Mutating a minibinder against an ATP-grasp domain-containing protein

The binder covered a broad surface on its target, an ATP-grasp domain-containing protein from leotiomyceta. Several strands formed the site together with helical segments and loops, mixing nonpolar side chains with charged ones. Nothing was measured in a lab: every structure and outcome below was computed.

Target sequence: MPSYKSTKLFGGAIVADLPTNYIDVSTLRSVPDHQEVFIDKDGFSSIVIEINERIGGPGSSPEIDGLALTEHLMDVVGEDRKDCVQVWSSTETNFSRIDAKYPAYTLIATDTPTDNNDGKAPDFTALVMSLVRLEEKSTDILITINVPHIKGEYDEDEIDLELGKQGSQIGEAIEFASTIWQTFEIKDFGLFN

Starting binder, 63 residues: MSEEEIKEVIEEMVEEYEELPEGMRGRVSETIFDKILVMVYQKLEDAGYDVEEIKEIVREYFE

Folding the sequences together gives this model.
């Protein structure tokens, strides 16, 4: 059962509960000012929180917001990888501590290499990506949990994405995402000016 | 461990990272690179190096 701790993000302008076994990557390398990056000390997964410019035109609808989320996904994985990326689900998401007027969505996708490169690439990487849109601030907040599936480091028998079997690592990532949805709070909207 | 030995460890780990195909760059590559950094830091810290000294060497190597 994972444990969580309240974590200050962007100088405390944002807080969220993150798993206690994740390390703040800024202690290891320079991280861009618009990002907070955390990596699993004991595994290969990461959590990235980013503050980006809003994609797309004004207004909110499943169509407008879905196109923006897909574009964010392609920016994250690389535009040249569109044939390698599959979206398995996309749903509206309730962030318990964010005003309901701000639309939020979460997708689950996989990024599957076209080459194994002598077994050096992950078999695939799952992404659990949440988007919160602050239109009056022209801001898209993106929260991505990256779950590389390294050969020999996961149970291949528990995964069959065509049949809806996601496995334990993706299930854990969804639990982390759910905790973030419940605890993510903007303390200072001045962050977005 | 000497500064040169530290740089050799970093070079070894970077070579593993650079062997990834260019088409697998982006968030996948960043996550794997960050995991490599964790392992480098753990190895050097176990050898008795101070964390701030490790940060400076890593920063210089990748800038």
């Amino acid at each position: 059962m994972p444990s969580y701790k309240s974590t200050k993000l962007f100088g405390g302008a944002i807080v969220a509960d993150l798993p206690t076994n994740y390390i703040d990557v800024s202690t290891l390398r320079s991280v861009p000012d618009h990002q907070e990056v955390f990596i699993d000390k004991d595994g290969f997964s990461s959590i990235v929180i980013e503050i980006n410019e809003r994609i797309g035109g004004p207004g909110s609808s499943p169509e407008i917001d879905g196109l923006a989320l897909t574009e964010h996904l392609m920016d994250v994985v690389g535009e040249d990888r569109k044939d390698c990326v599959q979206v398995w689900s996309s749903t509206e998401t309730n962030f318990s501590r964010i005003d309901a007027k701000y639309p939020a969505y979460t997708l689950i996708a996989t990024d599957t290499p076209t080459d194994n490169n002598d077994g050096k690439a992950p078999d695939f990487t799952a992404l659990v990506m949440s988007l919160v849109r602050l239109e009056e601030k022209s801001t898209d907040i993106l929260i991505t949990i990256n779950v590389p599936h390294i050969k020999g480091e996961y149970d291949e028998d528990e995964i069959d994405l065509e049949l809806g079997k996601q496995g334990s690592q993706i299930g854990e990532a969804i639990e982390f995402a759910s905790t973030i949805w419940q605890t993510f709070e903007i303390k200072d909207f001045g962050l977005f000016n | 461990m000497s500064e040169e030995e530290i740089k050799e460890v970093i070079e070894e780990m970077v070579e593993e990272y650079e062997e990834l195909p260019e088409g697998m760059r982006g968030r996948v590559s960043e996550t794997i690179f960050d995991k490599i950094l964790v392992m480098v830091y753990q190895k050097l810290e176990d050898a008795g190096y101070d964390v701030e000294e490790i940060k400076e060497i890593v920063r210089e190597y990748f800038e």

The second of the binder's three helices made most of the starting contacts. Each candidate was built on the best design so far, called the template, and compared with it. Mutations always refer to the binder.

The first candidate was Y17N/E19D/R59N. Binder Glu19 lay against target Lys120, while Tyr17 and Arg59 had no lasting partners. In the modelled complex, this variant bound more favorably than the starting design and became the template. Asp19 lost the lysine contact, but Asn59 met target Arg29 and hydrogen-bonded to Ser30, and binder Lys55 gained a bond to the backbone of target Ser26. A short, neutral amide may suit the neighborhood of Arg29 better than another arginine, though that mutation was not isolated.

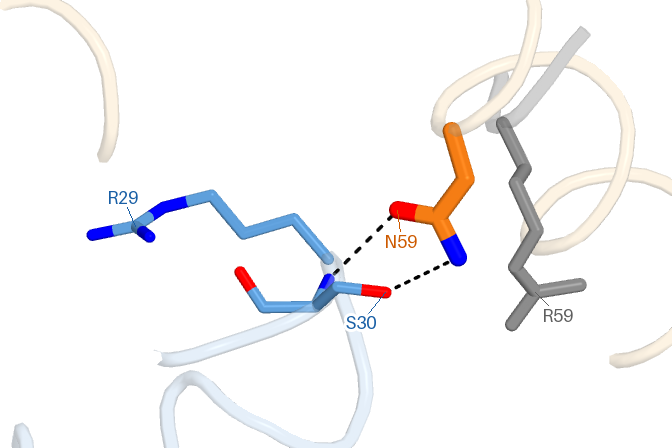
R59N beside target Arg29 and Ser30, with the old side chain gray, the new one orange and target residues blue. Throughout, dashed lines are the polar contacts of just the one model drawn; only those that persist from model to model count as bonds in the text.

Next came D19E/T31R/Y41F. In the binder, Asp19 was free, Thr31 hydrogen-bonded to target Ser46 and touched Pro148, and Tyr41 rested on target Leu28 and bonded to its backbone. The predicted interface was likely worse than the template's. The binder could not be placed reliably, leaving its new contacts unknown. Arginine may have been too long for the threonine's site, but the other mutations could also be responsible.

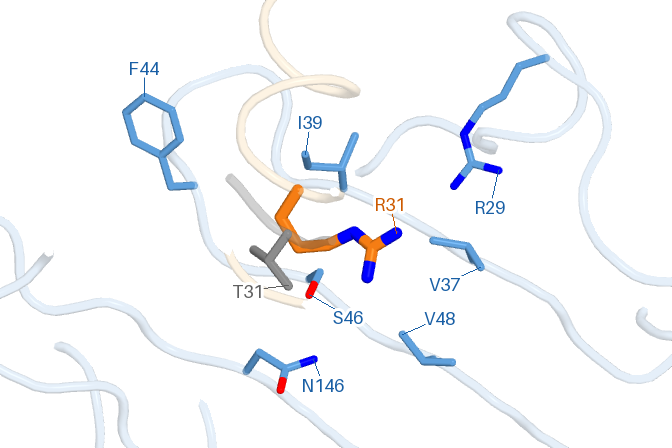
T31R among target residues including Phe44, Ser46, Val48 and Asn146.

K55D replaced a third-helix lysine that bonded to the backbone of target Ser26 and leaned on Thr27. It was expected to lower affinity, and no dependable arrangement emerged. Aspartate is shorter and cannot donate a hydrogen bond to a backbone carbonyl, so it probably gave up that attachment.

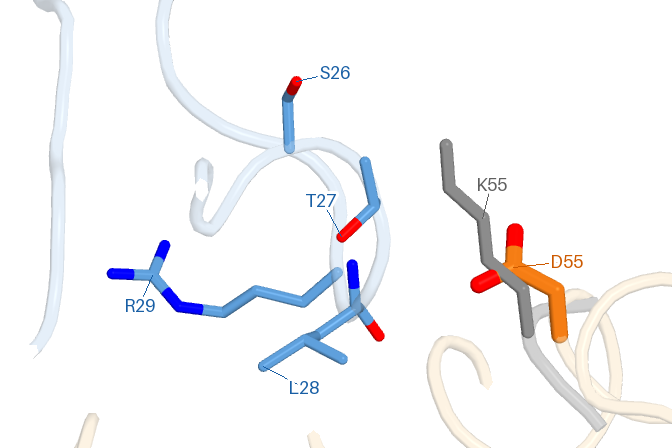
K55D laid onto the template's pose, near target Ser26, Thr27, Leu28 and Arg29.

Y41F alone removed the hydroxyl from the binder tyrosine that touched target Leu28 and bonded to its backbone. In the prediction, this appeared to compromise binding and left the binder's position uncertain. Since phenylalanine keeps the ring, the hydrogen bond plausibly mattered in this template.

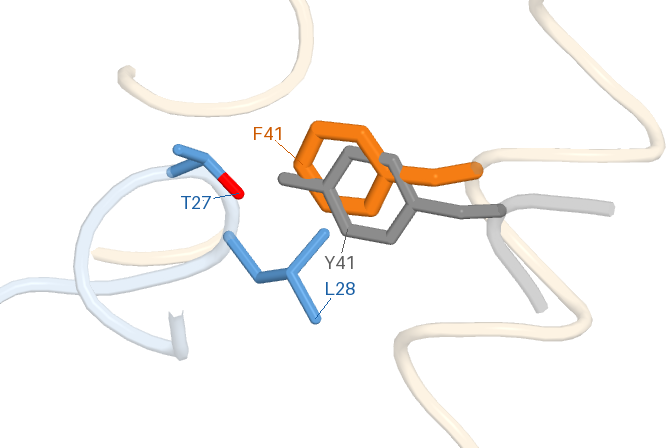
Y41F beside target Thr27 and Leu28.

R27D/K55R/V58I altered two helices. Binder Arg27 formed a salt bridge with target Glu50, touched Val48, Val76 and Asn146, and shared a backbone hydrogen bond with Val76. Binder Lys55 held target Ser26 and Thr27, while Val58 grazed target Leu28. The variant was modelled to bind less favorably than the template, with no trustworthy placement. Repulsion between the new Asp27 and target Glu50 is a reasonable but unproven explanation.

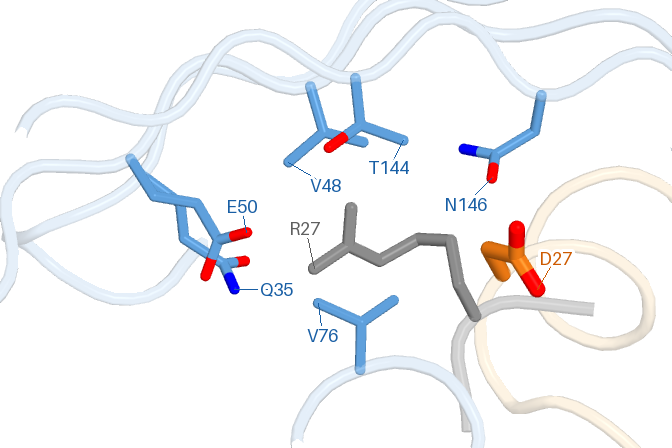
R27D among target residues including Val48, Glu50, Val76 and Asn146.

E18K/V38F/Y41F changed a glutamate that brushed target Lys120, a valine against target Ile23, and the tyrosine on target Leu28. The computed interface was likely about equal to that of the template, which was retained. Binder Lys18 was free, Phe38 reached target Ile23 and Lys41, and Phe41 stayed on Leu28 without the hydrogen bond. Binder Phe62 met target Arg29, while Arg27 and Thr31 lost some contacts. Because Y41F alone had hurt, its companions apparently compensated, most plausibly through the larger nonpolar surface of Phe38.

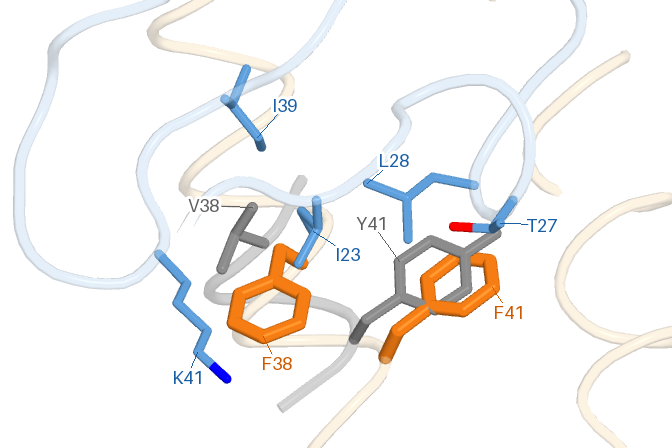
V38F and Y41F with target Ile23, Thr27, Leu28, Ile39 and Lys41.

In N17D/L37Q/V38M, the old Asn17 had no steady partner, Leu37 lay against target Leu28 and Arg29, and Val38 touched target Ile23. Affinity was expected to fall, and the complex had no reliable geometry. Putting polar glutamine against a target leucine may have cost hydrophobic contact, although the mutations cannot be separated.

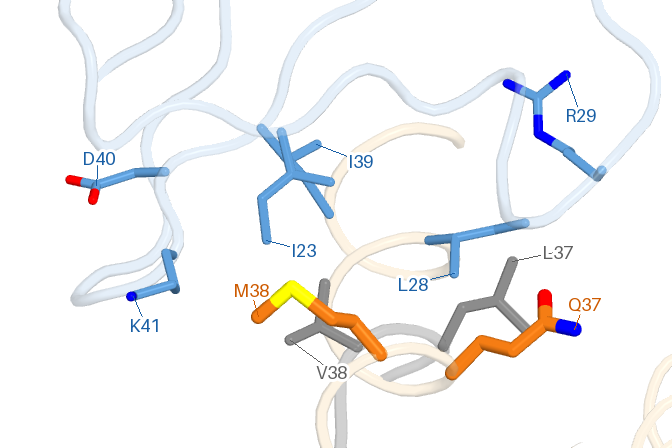
V38M and L37Q near target residues including Ile23, Leu28, Arg29 and Ile39.

L20G removed a first-helix side chain with no steady target contact. It appeared to boost predicted binding and was carried forward. Gly20 had no steady contact either, but binder Val28 now met target Pro122, and binder Ile32 met target Pro148. The effect seems indirect: less bulk or a freer backbone may have let the second helix settle closer.

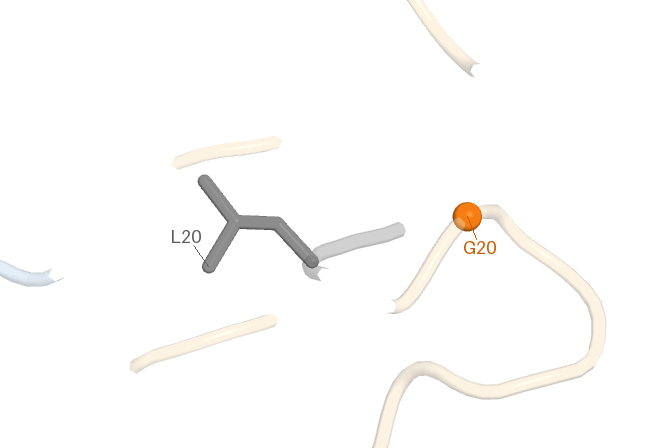
L20G with the old binder laid onto the new pose and no target residue close enough to draw.

M24H/F33E/Y41F changed Met24 and Phe33, neither then in steady contact with the target, along with the tyrosine bonded to target Leu28. In the model, this variant bound far less favorably than the template and could not be positioned with confidence. The missing hydroxyl may have contributed, but the contacts do not explain the size of the drop.

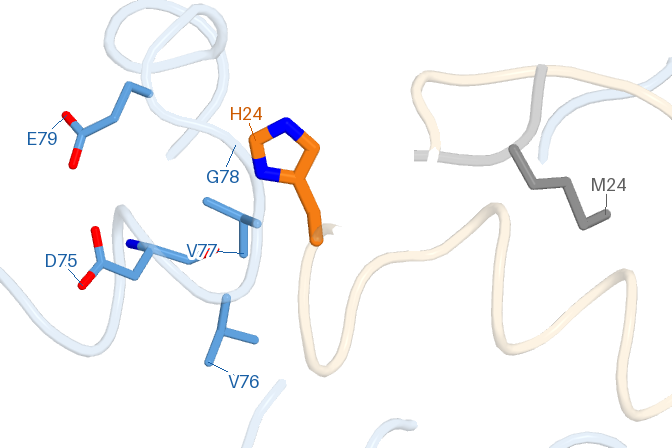
M24H laid onto the template's pose, near target Asp75 through Glu79.

G23A/R25G/V38F changed two residues without steady partners, plus the valine touching target Ile23 and Ile39. The predicted interface was likely far better than the template's, and all three mutations were kept. The binder shifted, with Phe38 nestled among target Ile23, Leu28, Ile39 and Lys41. Binder Ala23 touched target Pro113 and bonded through its backbone to Arg81, while Gly25 skimmed target Val76, Val77 and Arg81. Binder Met24 also reached Pro113, and Arg27 gained a salt bridge with target Asp75 while leaving Val48 and Asn146. The aromatic ring probably filled its nonpolar patch better than valine, but the changes around the binder's loop may have mattered as much.

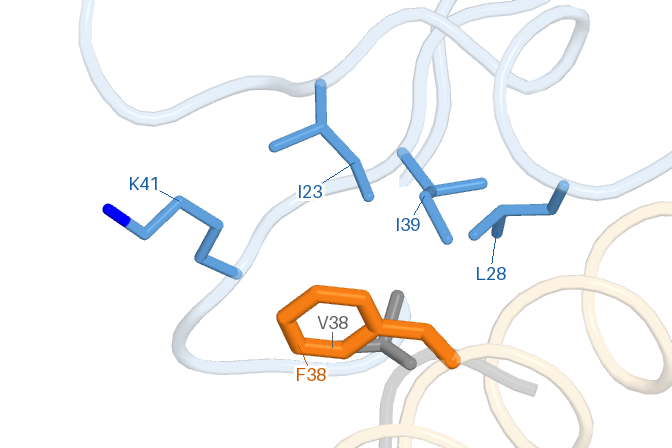
V38F among target Ile23, Leu28, Ile39 and Lys41.

V28L lengthened a second-helix side chain seated on target Val77 and Thr125. It was expected to lower affinity greatly. The leucine instead touched target Val76, Leu127 and Asn146. Despite a new backbone bond between binder Gly26 and target Val77, binder Ala23, Arg27 and Ile32 each lost packing. The extra bulk seemingly disturbed the fit of its neighbors.

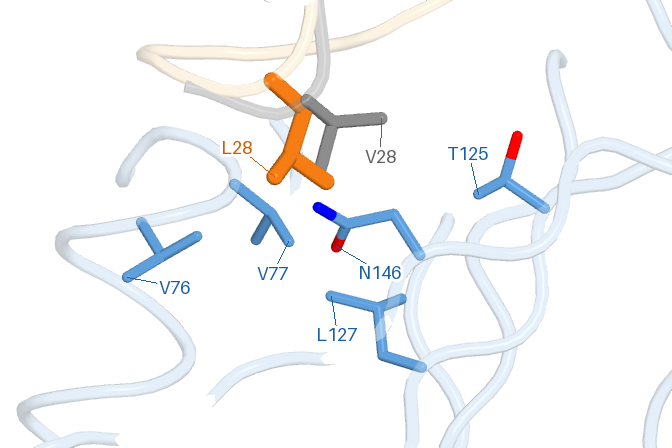
V28L with target Val76, Val77, Thr125, Leu127 and Asn146.

M24H replaced the loop methionine, which by now lay against target Asp111, Pro113, Pro122 and Thr125. Predicted binding appeared severely compromised. Histidine kept only the prolines, binder Ala23 left Pro113, and binder Arg27 lost its salt bridge to target Asp75. A rigid, polar ring probably could not follow this surface as flexible methionine did.

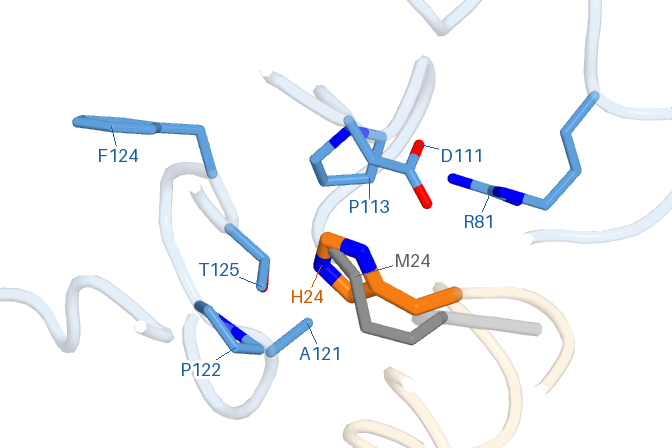
M24H among target residues including Asp111, Pro113, Pro122 and Thr125.

R27K/D34N/N59F followed. Binder Arg27 bridged target Glu50 and Asp75, Asp34 paired with target Arg29, and Asn59 only grazed target Leu28. The modelled variant bound far less favorably than the template. In a shifted pose, Lys27 touched only target Asn146, Asn34 held Arg29 by a hydrogen bond, and Phe59 spread over target Thr27 through Ser30. Binder Ala23 and Met24 both left target Pro113. Losing the salt bridges likely outweighed the added packing.

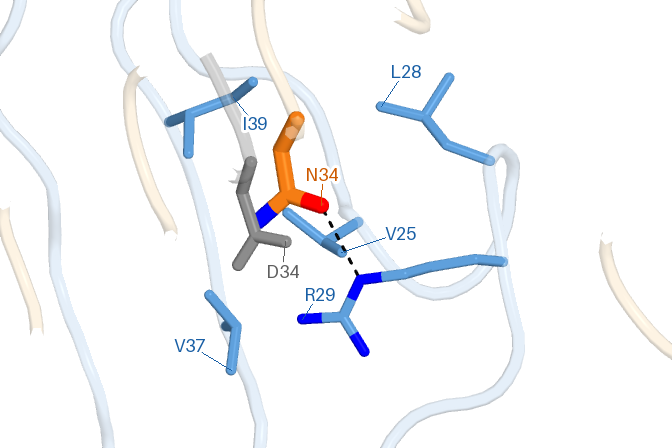
D34N near target Val25, Leu28, Arg29, Val37 and Ile39.

G20M/I57F/E63Q changed a glycine lying lightly against target Lys120, Ala121 and Pro122, and two residues with no lasting contacts. Its computed interface was likely better, and it became the template. Met20 reached target Phe44, Pro122 and Ile150, while Phe57 and Gln63 stayed unengaged. Binder Asn59 also bonded to the backbone of target Leu28. Covering that hydrophobic cluster is the likeliest source of the gain, though G20M was not tested alone. Removing leucine here had helped earlier, so the value of a side chain may depend on both its shape and the current pose.

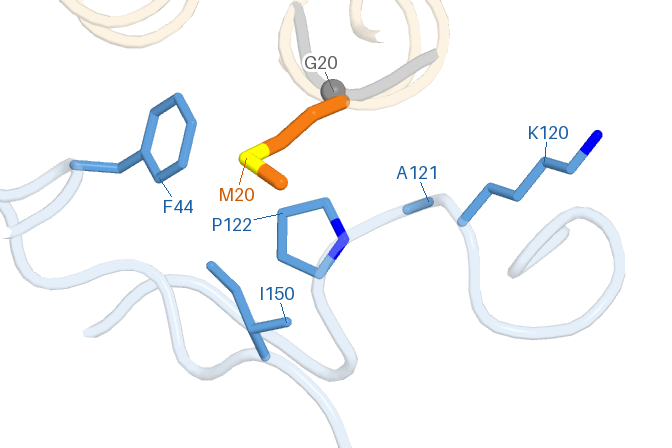
G20M with target Phe44, Lys120, Ala121, Pro122 and Ile150.

In N17V/F38M/N59L, the old Asn17 brushed target Phe44, Phe38 filled the patch around target Ile23, and Asn59 bonded to the backbone of target Leu28. A large fall in affinity was expected. Val17 rested on Phe44 and Met38 kept the ring's partners, but Leu59 lost the hydrogen bond. Binder Tyr41 regained its own bond to Leu28, while Asp19, Arg27 and Val28 lost packing. A poorer fit without the ring, the missing amide, or both may explain the result.

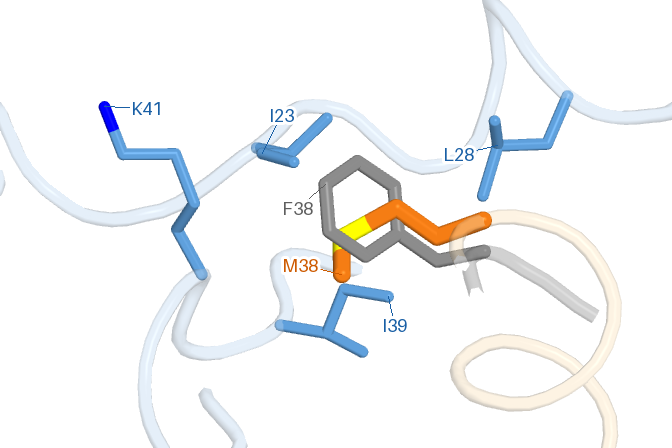
F38M among target Ile23, Leu28, Ile39 and Lys41.

A23F/R27W/V28W put aromatic rings where Ala23 met target Arg81 and Pro113, Arg27 bridged target Glu50 and Asp75, and Val28 touched target Val77 and Thr125. This appeared to weaken predicted binding sharply. The binder moved, Phe23 landed on target Pro122 and Pro148, and neither tryptophan found a steady partner. Crowding and the lost positive charge probably displaced this end of the binder.

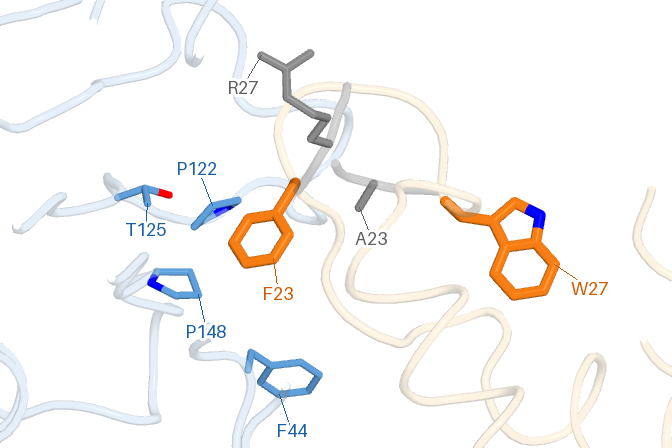
R27W and A23F with the old binder laid onto the new pose, near target Phe44, Pro122, Thr125 and Pro148.

R27W/L37M/Y41N replaced the same arginine, together with Leu37 and Tyr41, both resting on target Leu28. The variant was modelled to bind far less favorably than the template, and no reliable placement emerged. It plausibly weakened both ends of the second helix, removing salt bridges at one and aromatic packing at the other.

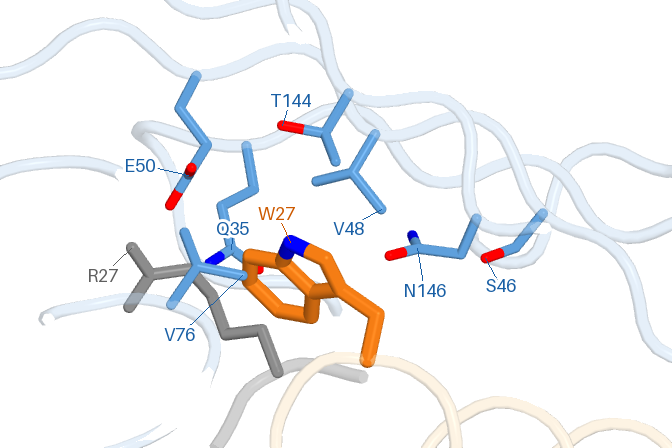
R27W among target residues including Val48, Glu50, Val76 and Asn146.

The best design was therefore the template formed by G20M/I57F/E63Q. Relative to the start it carried Y17N/E19D/L20M/G23A/R25G/V38F/I57F/R59N/E63Q, and it was predicted to bind far better, with a confidently modelled interface.

Final sequence: MSEEEIKEVIEEMVEENEDMPEAMGGRVSETIFDKILFMVYQKLEDAGYDVEEIKEFVNEYFQ

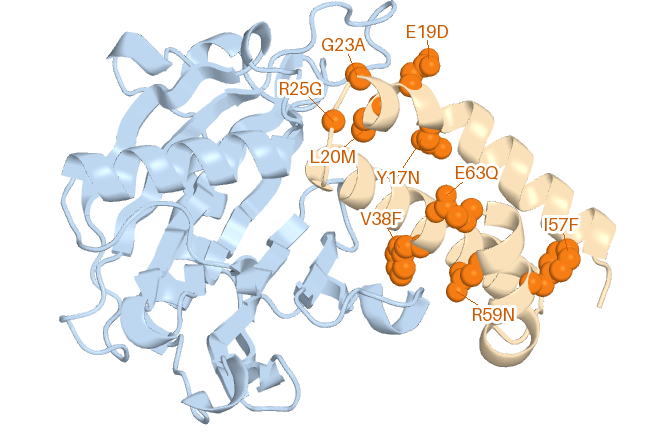
The whole final complex, with the target pale blue, the binder pale orange and side chains that differ from the start as orange spheres.

Against this target, the predictions favored a second helix combining charge pairs with well-fitted nonpolar groups. That meant arginine at binder position 27 for target Glu50 and Asp75, aspartate at 34 for target Arg29, and a compact valine at 28. Phenylalanine at 38, leucine at 37 and tyrosine at 41 covered the patch around target Ile23 and Leu28. Flexible methionines at 20 and 24 and a small alanine at 23 suited the target's proline-bearing loops. Binder Thr31 hydrogen-bonded to target Ser46, while binder Lys35, Lys55 and Asn59 bonded to the target's backbone.

Single mutations argued against leucine at 28, histidine at 24 and, in an early template, aspartate at 55 or phenylalanine at 41. With less certainty, combined mutations argued against replacing Arg27, even with lysine, and against enlarging Thr31, neutralizing Asp34, making Leu37 polar, or giving up Phe38 or Asn59.